Researcher: The target is a DUF4258 domain-containing protein from Rhodanobacteraceae, and the sequence may be only one domain of it. The binder is an antibody Fv, with residues numbered sequentially along each chain.
Target sequence: MTNIVSLNTRMGLPRTLTADELVVLVRELMEQGGRMVAREHAYVRMEERDISMRQVRHVLLRGEVTRGPEWSEYQNWAFTMQADSAGQLISVGGAIDVDLMGQTVIVITVY
Starting heavy and light chains: VH: QVQLVQSGPEVKKPGTSMKISCKASGFTFSLYVIQWVRQARGQRLEWIGWIRPKDGGTNYAQKFQERVTITRDMSTSTAYMELSSLRSEDTAVYYCAAILIGLDGLVYWGQGTLVTVSS VL: DIQMTQSPSSLSASVGDRVTITCRASQSIGSYLNWYQQKPGRAPKLLIYAASSLQSGVPSRFSGSGSGTDFTLTISSLQPEDFATYYCQQYYSSTATFGQGTKLEIK

A model of the two together, with the target as the first chain:
Amino acid sequence: MTNIVSLNTRMGLPRTLTADELVVLVRELMEQGGRMVAREHAYVRMEERDISMRQVRHVLLRGEVTRGPEWSEYQNWAFTMQADSAGQLISVGGAIDVDLMGQTVIVITVY
Amino acid sequence: QVQLVQSGPEVKKPGTSMKISCKASGFTFSLYVIQWVRQARGQRLEWIGWIRPKDGGTNYAQKFQERVTITRDMSTSTAYMELSSLRSEDTAVYYCAAILIGLDGLVYWGQGTLVTVSS
Amino acid sequence: DIQMTQSPSSLSASVGDRVTITCRASQSIGSYLNWYQQKPGRAPKLLIYAASSLQSGVPSRFSGSGSGTDFTLTISSLQPEDFATYYCQQYYSSTATFGQGTKLEIK
């Protein structure tokens, strides 16, 4: 439940989204002041696998989509991206969602 | 390399219509919202409306609701704004501007189109 | 439509001064407020979004604050290139509106 109404709430998330469009959207969000939010279990996974947020950012900026984008039951665009980083193959699960302010965010769930 | 290029200046008589184009390049047109803003000489910026190119959805300021139509052509990555029943008060510079869906603020702006309405 | 009122309408200041411009909304708009800079003959440039977030490429001497109905743009140390008109814009409702502008003159 949100207490905030914004211009972007009325525009909503796109009704369709291709993998190529997702890659562009993620990159643009990260470059134009969009927020990236990691859930608690993502931080636990990152520590277990010795993965930094810098590496997560690398996957999002340089990786390829390996799953999705798919519209989820949580009314967001779920996806998985993957890239090599220093000889390690890193997969990052995530979603394009809307925060309490009505702004689009990237939600991170590392596998 | 991101550009919004608007059509050239127009001189119009009262009672007629005008239509301005705004061609986008250097970004994925379907992921942006195109907004239209005008500014009469020495006056405040005045928001007109927006279009979501991906599905064609629009919204207009109350002041313009009865006279404005915003459209787009996906094949040419171009947005259009048409204003009918022109009056001398409609003399202004008209801007198109763009922002990625979900973000705030108008980051990319066209060069502006001067429309002069005189008899 | 939500009315936006800026204050002052104009002001003069010297290089190095701290400048404060205010914007008041006719109803609460949360933090859905942008600040723009416009130089004569040019399109506006986004400075601040979401009331307080600095747009990429904008110098850190610019800052924004406020929520609800009262908002402030601050320039901490005025530079010669800051001569311009500054506009606030609400985007809380489905129709956005701009304030009337504040013309900043450097003497």
Every gain, loss or absence of effect discussed here, like every structure, is a computational estimate and not a measurement.

Researcher: The first variant makes two changes to the starting heavy chain: L31P in CDR-H1 and L100F in CDR-H3. How does it fare?

Modeller: The pair is disfavored by the calculation, so the starting design stays the incumbent. Neither it nor the variant has a pose reliable enough to read contacts from. Proline stiffens a loop and phenylalanine is bulkier than leucine, so either change could plausibly be the costly one, and the pairing doesn't separate them.

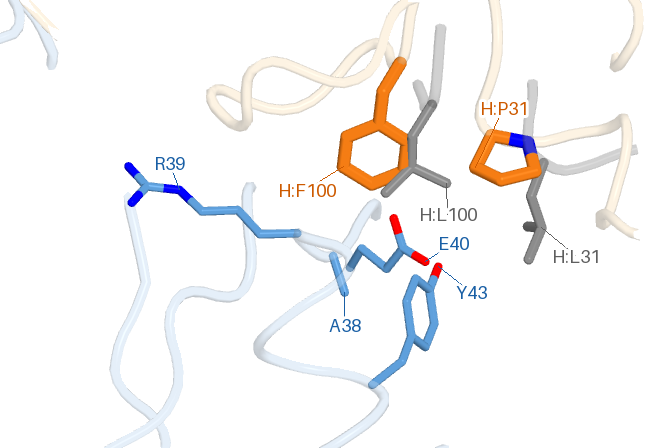
Heavy L31P and L100F, with the old binder laid onto the new pose: old side chains in gray, new ones in orange, and target residues A38, R39, E40 and Y43 in blue. Only one of the repeated predictions is pictured each time, with dashes for its possible hydrogen bonds; the text counts only contacts that most of the models share.

Researcher: Next, one change in each chain: heavy K54P in CDR-H2 with light Y32R in CDR-L1.

Modeller: The calculation disfavors this variant too, and the incumbent is unchanged. The heavy chain gives up a positive charge while the light chain gains one in place of an aromatic ring. That rearrangement of charge may matter, but the pose is still too uncertain to show what either residue touches, and the two effects can't be told apart.

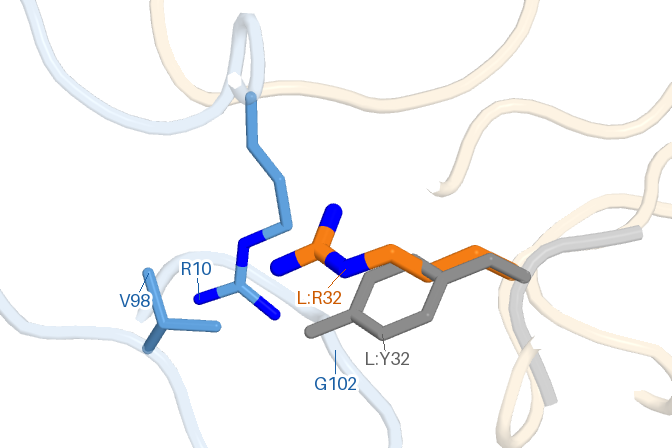
Light Y32R, with the old binder laid onto the new pose and target residues R10, V98 and G102 drawn.

Researcher: What about heavy D55Q, the neighbor of K54 in CDR-H2, together with light Y91L in CDR-L3?

Modeller: Disfavored by the calculation, so both changes are dropped. Glutamine is longer than aspartate but uncharged, and leucine lacks tyrosine's ring and hydroxyl. Loss of the acid or of the tyrosine could explain the result; without a trustworthy pose, I can't choose between them.

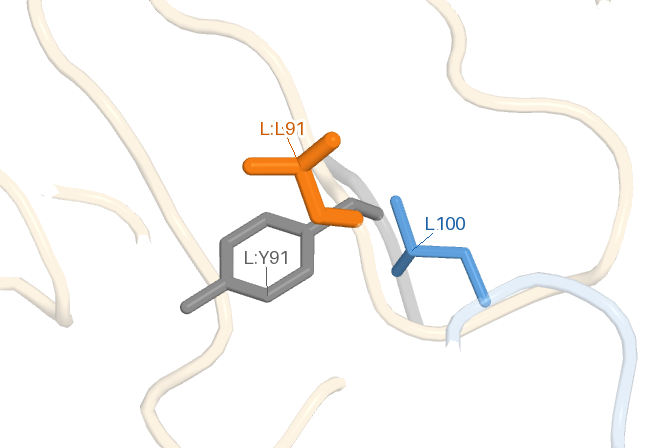
Light Y91L, with the old binder laid onto the new pose and target residue L100 drawn.

Researcher: Back to heavy position 54, this time by itself: K54F.

Modeller: As a single change, K54F is disfavored by the calculation, and K54 stays in the incumbent. Here the result belongs to this position alone. Phenylalanine is large and greasy where lysine is long and charged, so the missing positive charge is a reasonable suspect, though no dependable contacts are available to confirm it.

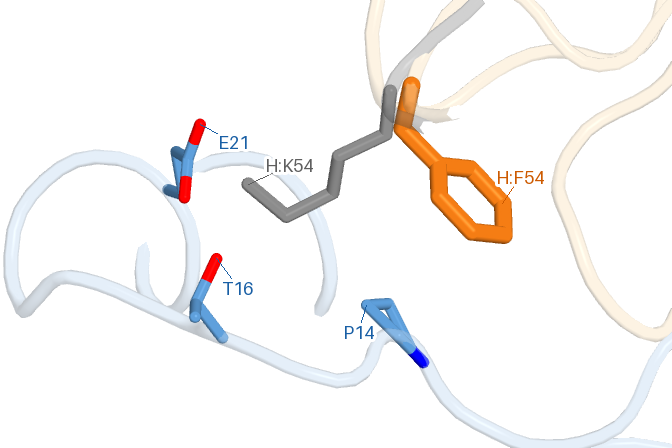
Heavy K54F, with target residues P14, T16 and E21 drawn.

Researcher: Now a single light-chain change in CDR-L3, S94D. Does adding a negative charge there matter?

Modeller: It is neither favored nor disfavored by the calculation, and the incumbent keeps S94. Position 94 seems to tolerate the acid, but the pose is too unsure to say whether the side chain meets the target at all.

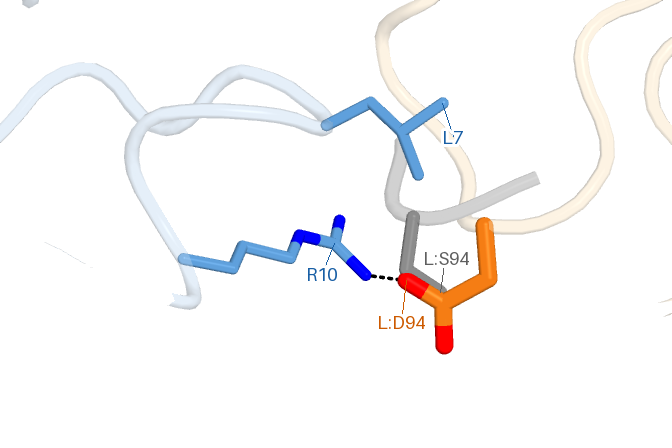
Light S94D, with target residues L7 and R10 drawn.

Researcher: And heavy T28N, at the start of CDR-H1?

Modeller: That one is disfavored by the calculation, so T28 remains. Both side chains are polar, and asparagine swaps threonine's methyl and hydroxyl for an amide. With no reliable contacts before or after, the reason stays open.

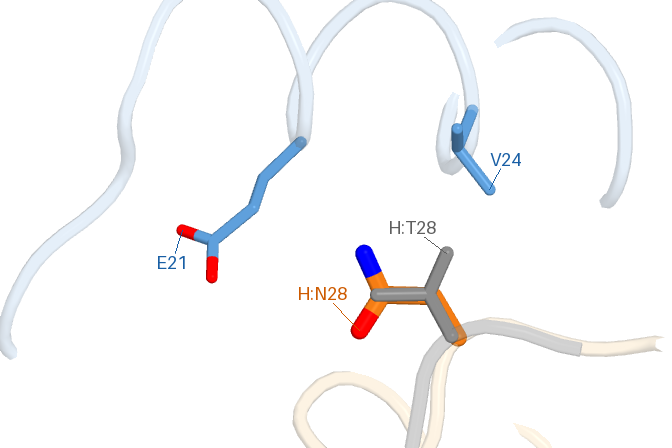
Heavy T28N, with target residues E21 and V24 drawn.

Researcher: Heavy position 55 again, alone: D55E, which keeps the acid and lengthens the side chain.

Modeller: D55E is favored by the calculation and becomes part of the incumbent. The contacts of D55 could not be read with confidence, but those of E55 can: its side chain hydrogen-bonds to the backbone of target R15 and rests against that residue. A longer acid may simply reach R15 better. That also fits the D55Q variant, where the length was there but the charge was not, although Y91L came with it.

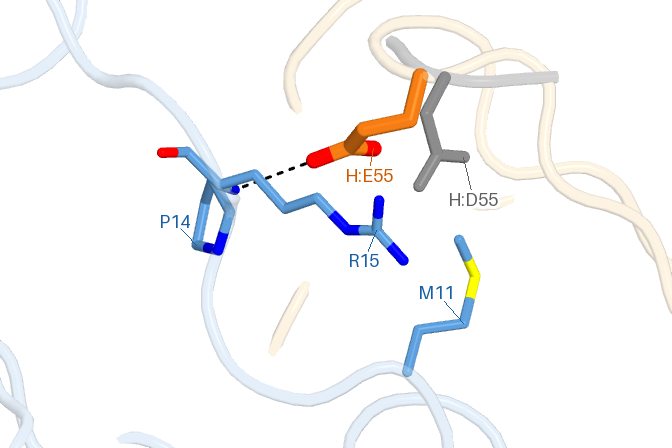
Heavy D55E, with target residues M11, P14 and R15 drawn.

Researcher: On that new incumbent, light Y32W in CDR-L1 trades one aromatic ring for a larger one.

Modeller: The calculation sees no real difference, so Y32 stays. In the incumbent, Y32 lies against target S6 and M101 and its side chain hydrogen-bonds to the M101 backbone. W32 loses that bond but covers M101 and G102, while light Y91 gives up its contact with L7. Extra aromatic surface may roughly offset the lost bond.

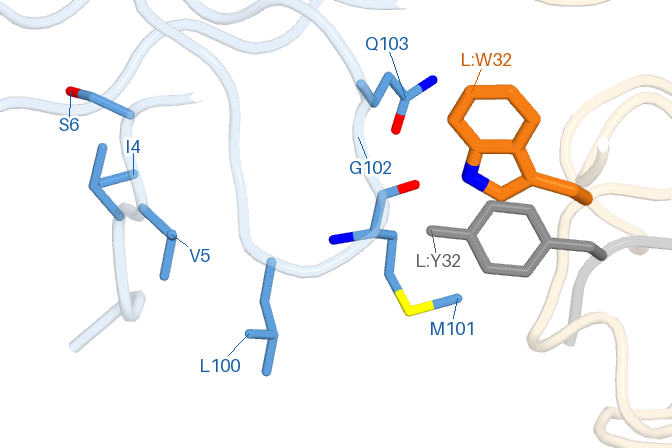
Light Y32W, with target residues I4, V5, S6, L100, M101, G102 and Q103 drawn.

Researcher: Two changes next: heavy V107T in CDR-H3 and light G30S in CDR-L1.

Modeller: Together they are favored by the calculation, and both are carried into the incumbent. The contacts don't explain why: neither position holds a lasting contact with the target before or after. Both changes bring in a hydroxyl, and any benefit may be indirect, but nothing shows which of the two matters.

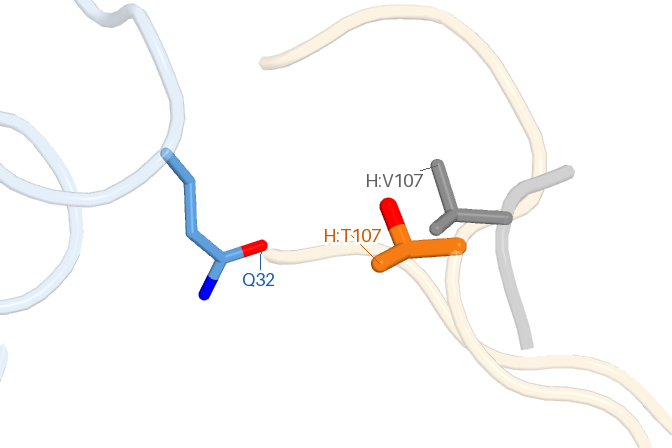
Heavy V107T, with target residue Q32 drawn.

Researcher: Light Y49W, then, at a framework position beside CDR-L2.

Modeller: No preference either way from the calculation, so Y49 is kept. The tyrosine only grazes target Q32 and G33, whereas the tryptophan settles against G33 and Q103. The larger ring finds more surface, yet the predicted ranking hardly moves; contact alone is evidently not enough here.

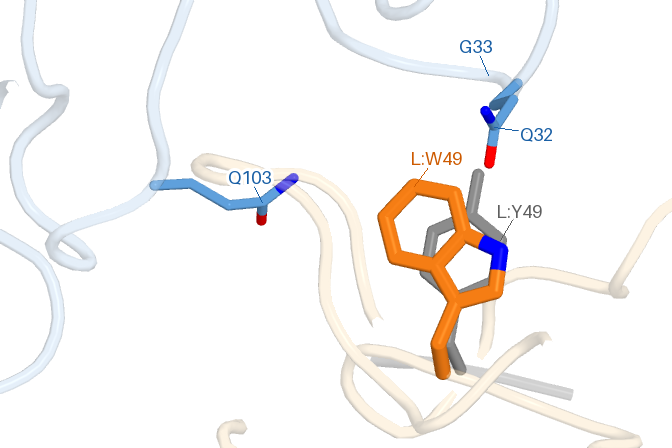
Light Y49W, with target residues Q32, G33 and Q103 drawn.

Researcher: The same light position with a charge, Y49E, joined by heavy L103N in CDR-H3?

Modeller: This variant is strongly disfavored by the calculation, and the incumbent stands. L103 had lain against target L29 and Q32, with its backbone hydrogen-bonded to N8. After the changes, neither position has a pose firm enough to interpret. Swapping a greasy leucine for a polar asparagine probably weakens the contact with L29, but Y49E may share the blame.

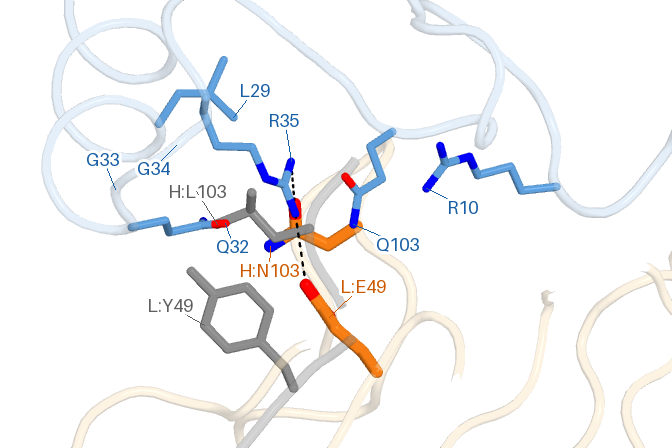
Heavy L103N and light Y49E, with target residues R10, L29, Q32, G33, G34, R35 and Q103 drawn.

Researcher: Staying in CDR-H3, the next variant pairs heavy I99A with heavy D104S. One trims a greasy side chain, the other removes an acid.

Modeller: The pair is strongly favored by the calculation, and both changes enter the incumbent. I99 had touched target N8, and A99 keeps no lasting contact. D104 had leaned on Q103; S104 hydrogen-bonds to Q103 through both its backbone and its side chain. The whole pose also shifts: V33 and R52 now meet L7 and W50 meets V5, while S30 and L31 let go of E21 and W50 leaves M11. Smaller side chains may allow a closer fit, but the split of credit between the two is unknown.

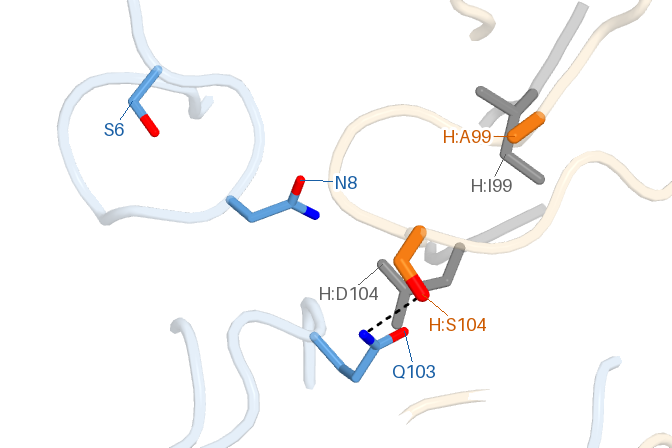
Heavy I99A and D104S, with target residues S6, N8 and Q103 drawn.

Researcher: Position 55 once more, now heavy E55F, with light S94L in CDR-L3.

Modeller: Strongly disfavored by the calculation, so E55 and S94 stay. F55 still rests against target R15 but has no hydrogen bond to its backbone. L94 gains a contact with M11, where S94 had only brushed I4. Elsewhere, heavy V33 loses L7 and W50 loses both V5 and L7, though L31 picks up E21. Losing the acid beside R15 is a likely cost, with S94L a possible contributor.

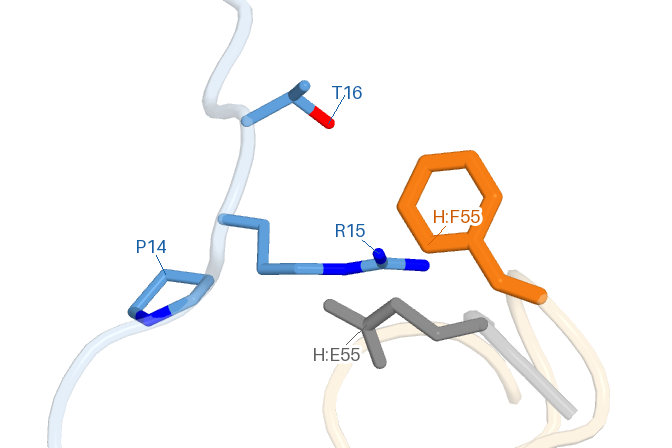
Heavy E55F, with target residues P14, R15 and T16 drawn.

Researcher: Heavy I101S in CDR-H3, plus light A50V in CDR-L2?

Modeller: The calculation strongly disfavors it, and the incumbent holds. S101 keeps the contact with target P14 and the backbone hydrogen bond to T104, and its side chain adds one to the G12 backbone. V50 keeps M101 and adds Q103. But heavy G102 loses its backbone hydrogen bond to N8, and light Y49 loses Q103. Serine offers less greasy surface than isoleucine, which may outweigh the new bond, though A50V is not cleared.

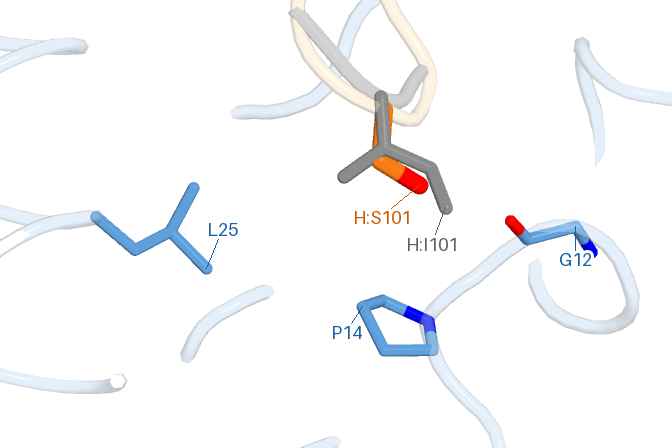
Heavy I101S, with target residues G12, P14 and L25 drawn.

Researcher: Now heavy L100N with heavy S104V, which makes one CDR-H3 position polar and another greasy.

Modeller: Another variant strongly disfavored by the calculation; both changes are left out. L100 sits among target L25, E28 and L29, while N100 keeps only a hydrogen bond to E28. V104 touches G102 and Q103 but has neither of S104's hydrogen bonds to Q103. Each change seems to mismatch polarity with its surroundings, and the pair can't rank the two losses.

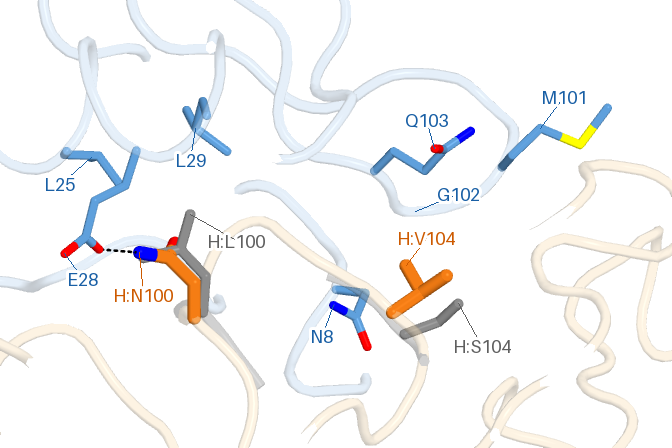
Heavy L100N and S104V, with target residues N8, L25, E28, L29, M101, G102 and Q103 drawn.

Researcher: And heavy R52V in CDR-H2 with heavy G102Y in CDR-H3?

Modeller: It is disfavored by the calculation, and the incumbent is retained. R52 touches target L7 and its side chain hydrogen-bonds to the backbones of G12 and L13; V52 merely touches G12. Y102 gains broad contact, including L13, L25 and W77, and keeps a backbone hydrogen bond to T104, but loses the one to N8. The pose shifts, and V33 and W50 leave L7. The bulk of tyrosine may force that shift, with the loss of arginine's polar contacts as a second candidate.

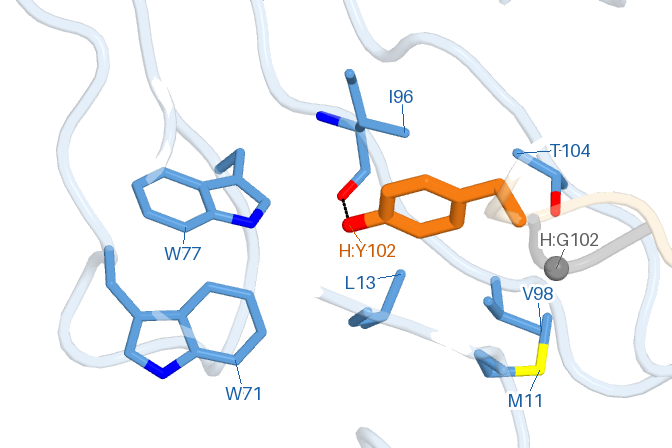
Heavy G102Y, with target residues M11, L13, W71, W77, I96, V98 and T104 drawn.

Researcher: Which design is the overall best, then?

Modeller: The one carrying heavy D55E, V107T, I99A and D104S with light G30S. It is strongly favored by the calculation over the starting design, and its predicted interface is confident.
Final heavy and light chains: VH: QVQLVQSGPEVKKPGTSMKISCKASGFTFSLYVIQWVRQARGQRLEWIGWIRPKEGGTNYAQKFQERVTITRDMSTSTAYMELSSLRSEDTAVYYCAAALIGLSGLTYWGQGTLVTVSS VL: DIQMTQSPSSLSASVGDRVTITCRASQSISSYLNWYQQKPGRAPKLLIYAASSLQSGVPSRFSGSGSGTDFTLTISSLQPEDFATYYCQQYYSSTATFGQGTKLEIK

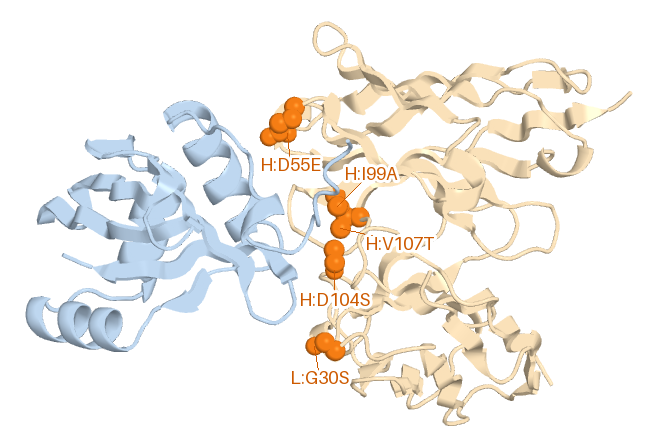
The whole final complex, with the target in pale blue, the binder in pale orange, and the side chains that differ from the start as orange spheres.

Researcher: What does this target want from a binder?

Modeller: In CDR-H2, the predictions favor charge. At heavy 54 they favor lysine, which in the final model pairs with target E21 and hydrogen-bonds to T16; phenylalanine alone is disfavored there. At heavy 55 they favor a long acid that reaches R15. R52 appears useful for the backbones of G12 and L13, though it was tested only alongside G102Y.

CDR-H3 needs a pattern. L100 supplies greasy surface to L25 and L29, I101 meets P14, and L103 lies against R35 and T104. Polar replacements at all three are disfavored, always with a partner change. G102 is best left small, and S104 suits Q103 better than valine appears to, again with partners involved.

On the light chain, aromatic residues suit 32 and 49: tryptophan is tolerated at both, while arginine at 32 and glutamate at 49 appear only in disfavored pairs. Y91, which touches N8 and hydrogen-bonds to Q103, is also worth keeping.

So the predictions favor greasy side chains against L7, L25 and L29, charges matched to E21 and R15, and small or polar residues along G102 to T104. They advise against polar swaps in the greasy patch, lost charge in CDR-H2, and judging a change by added contact alone.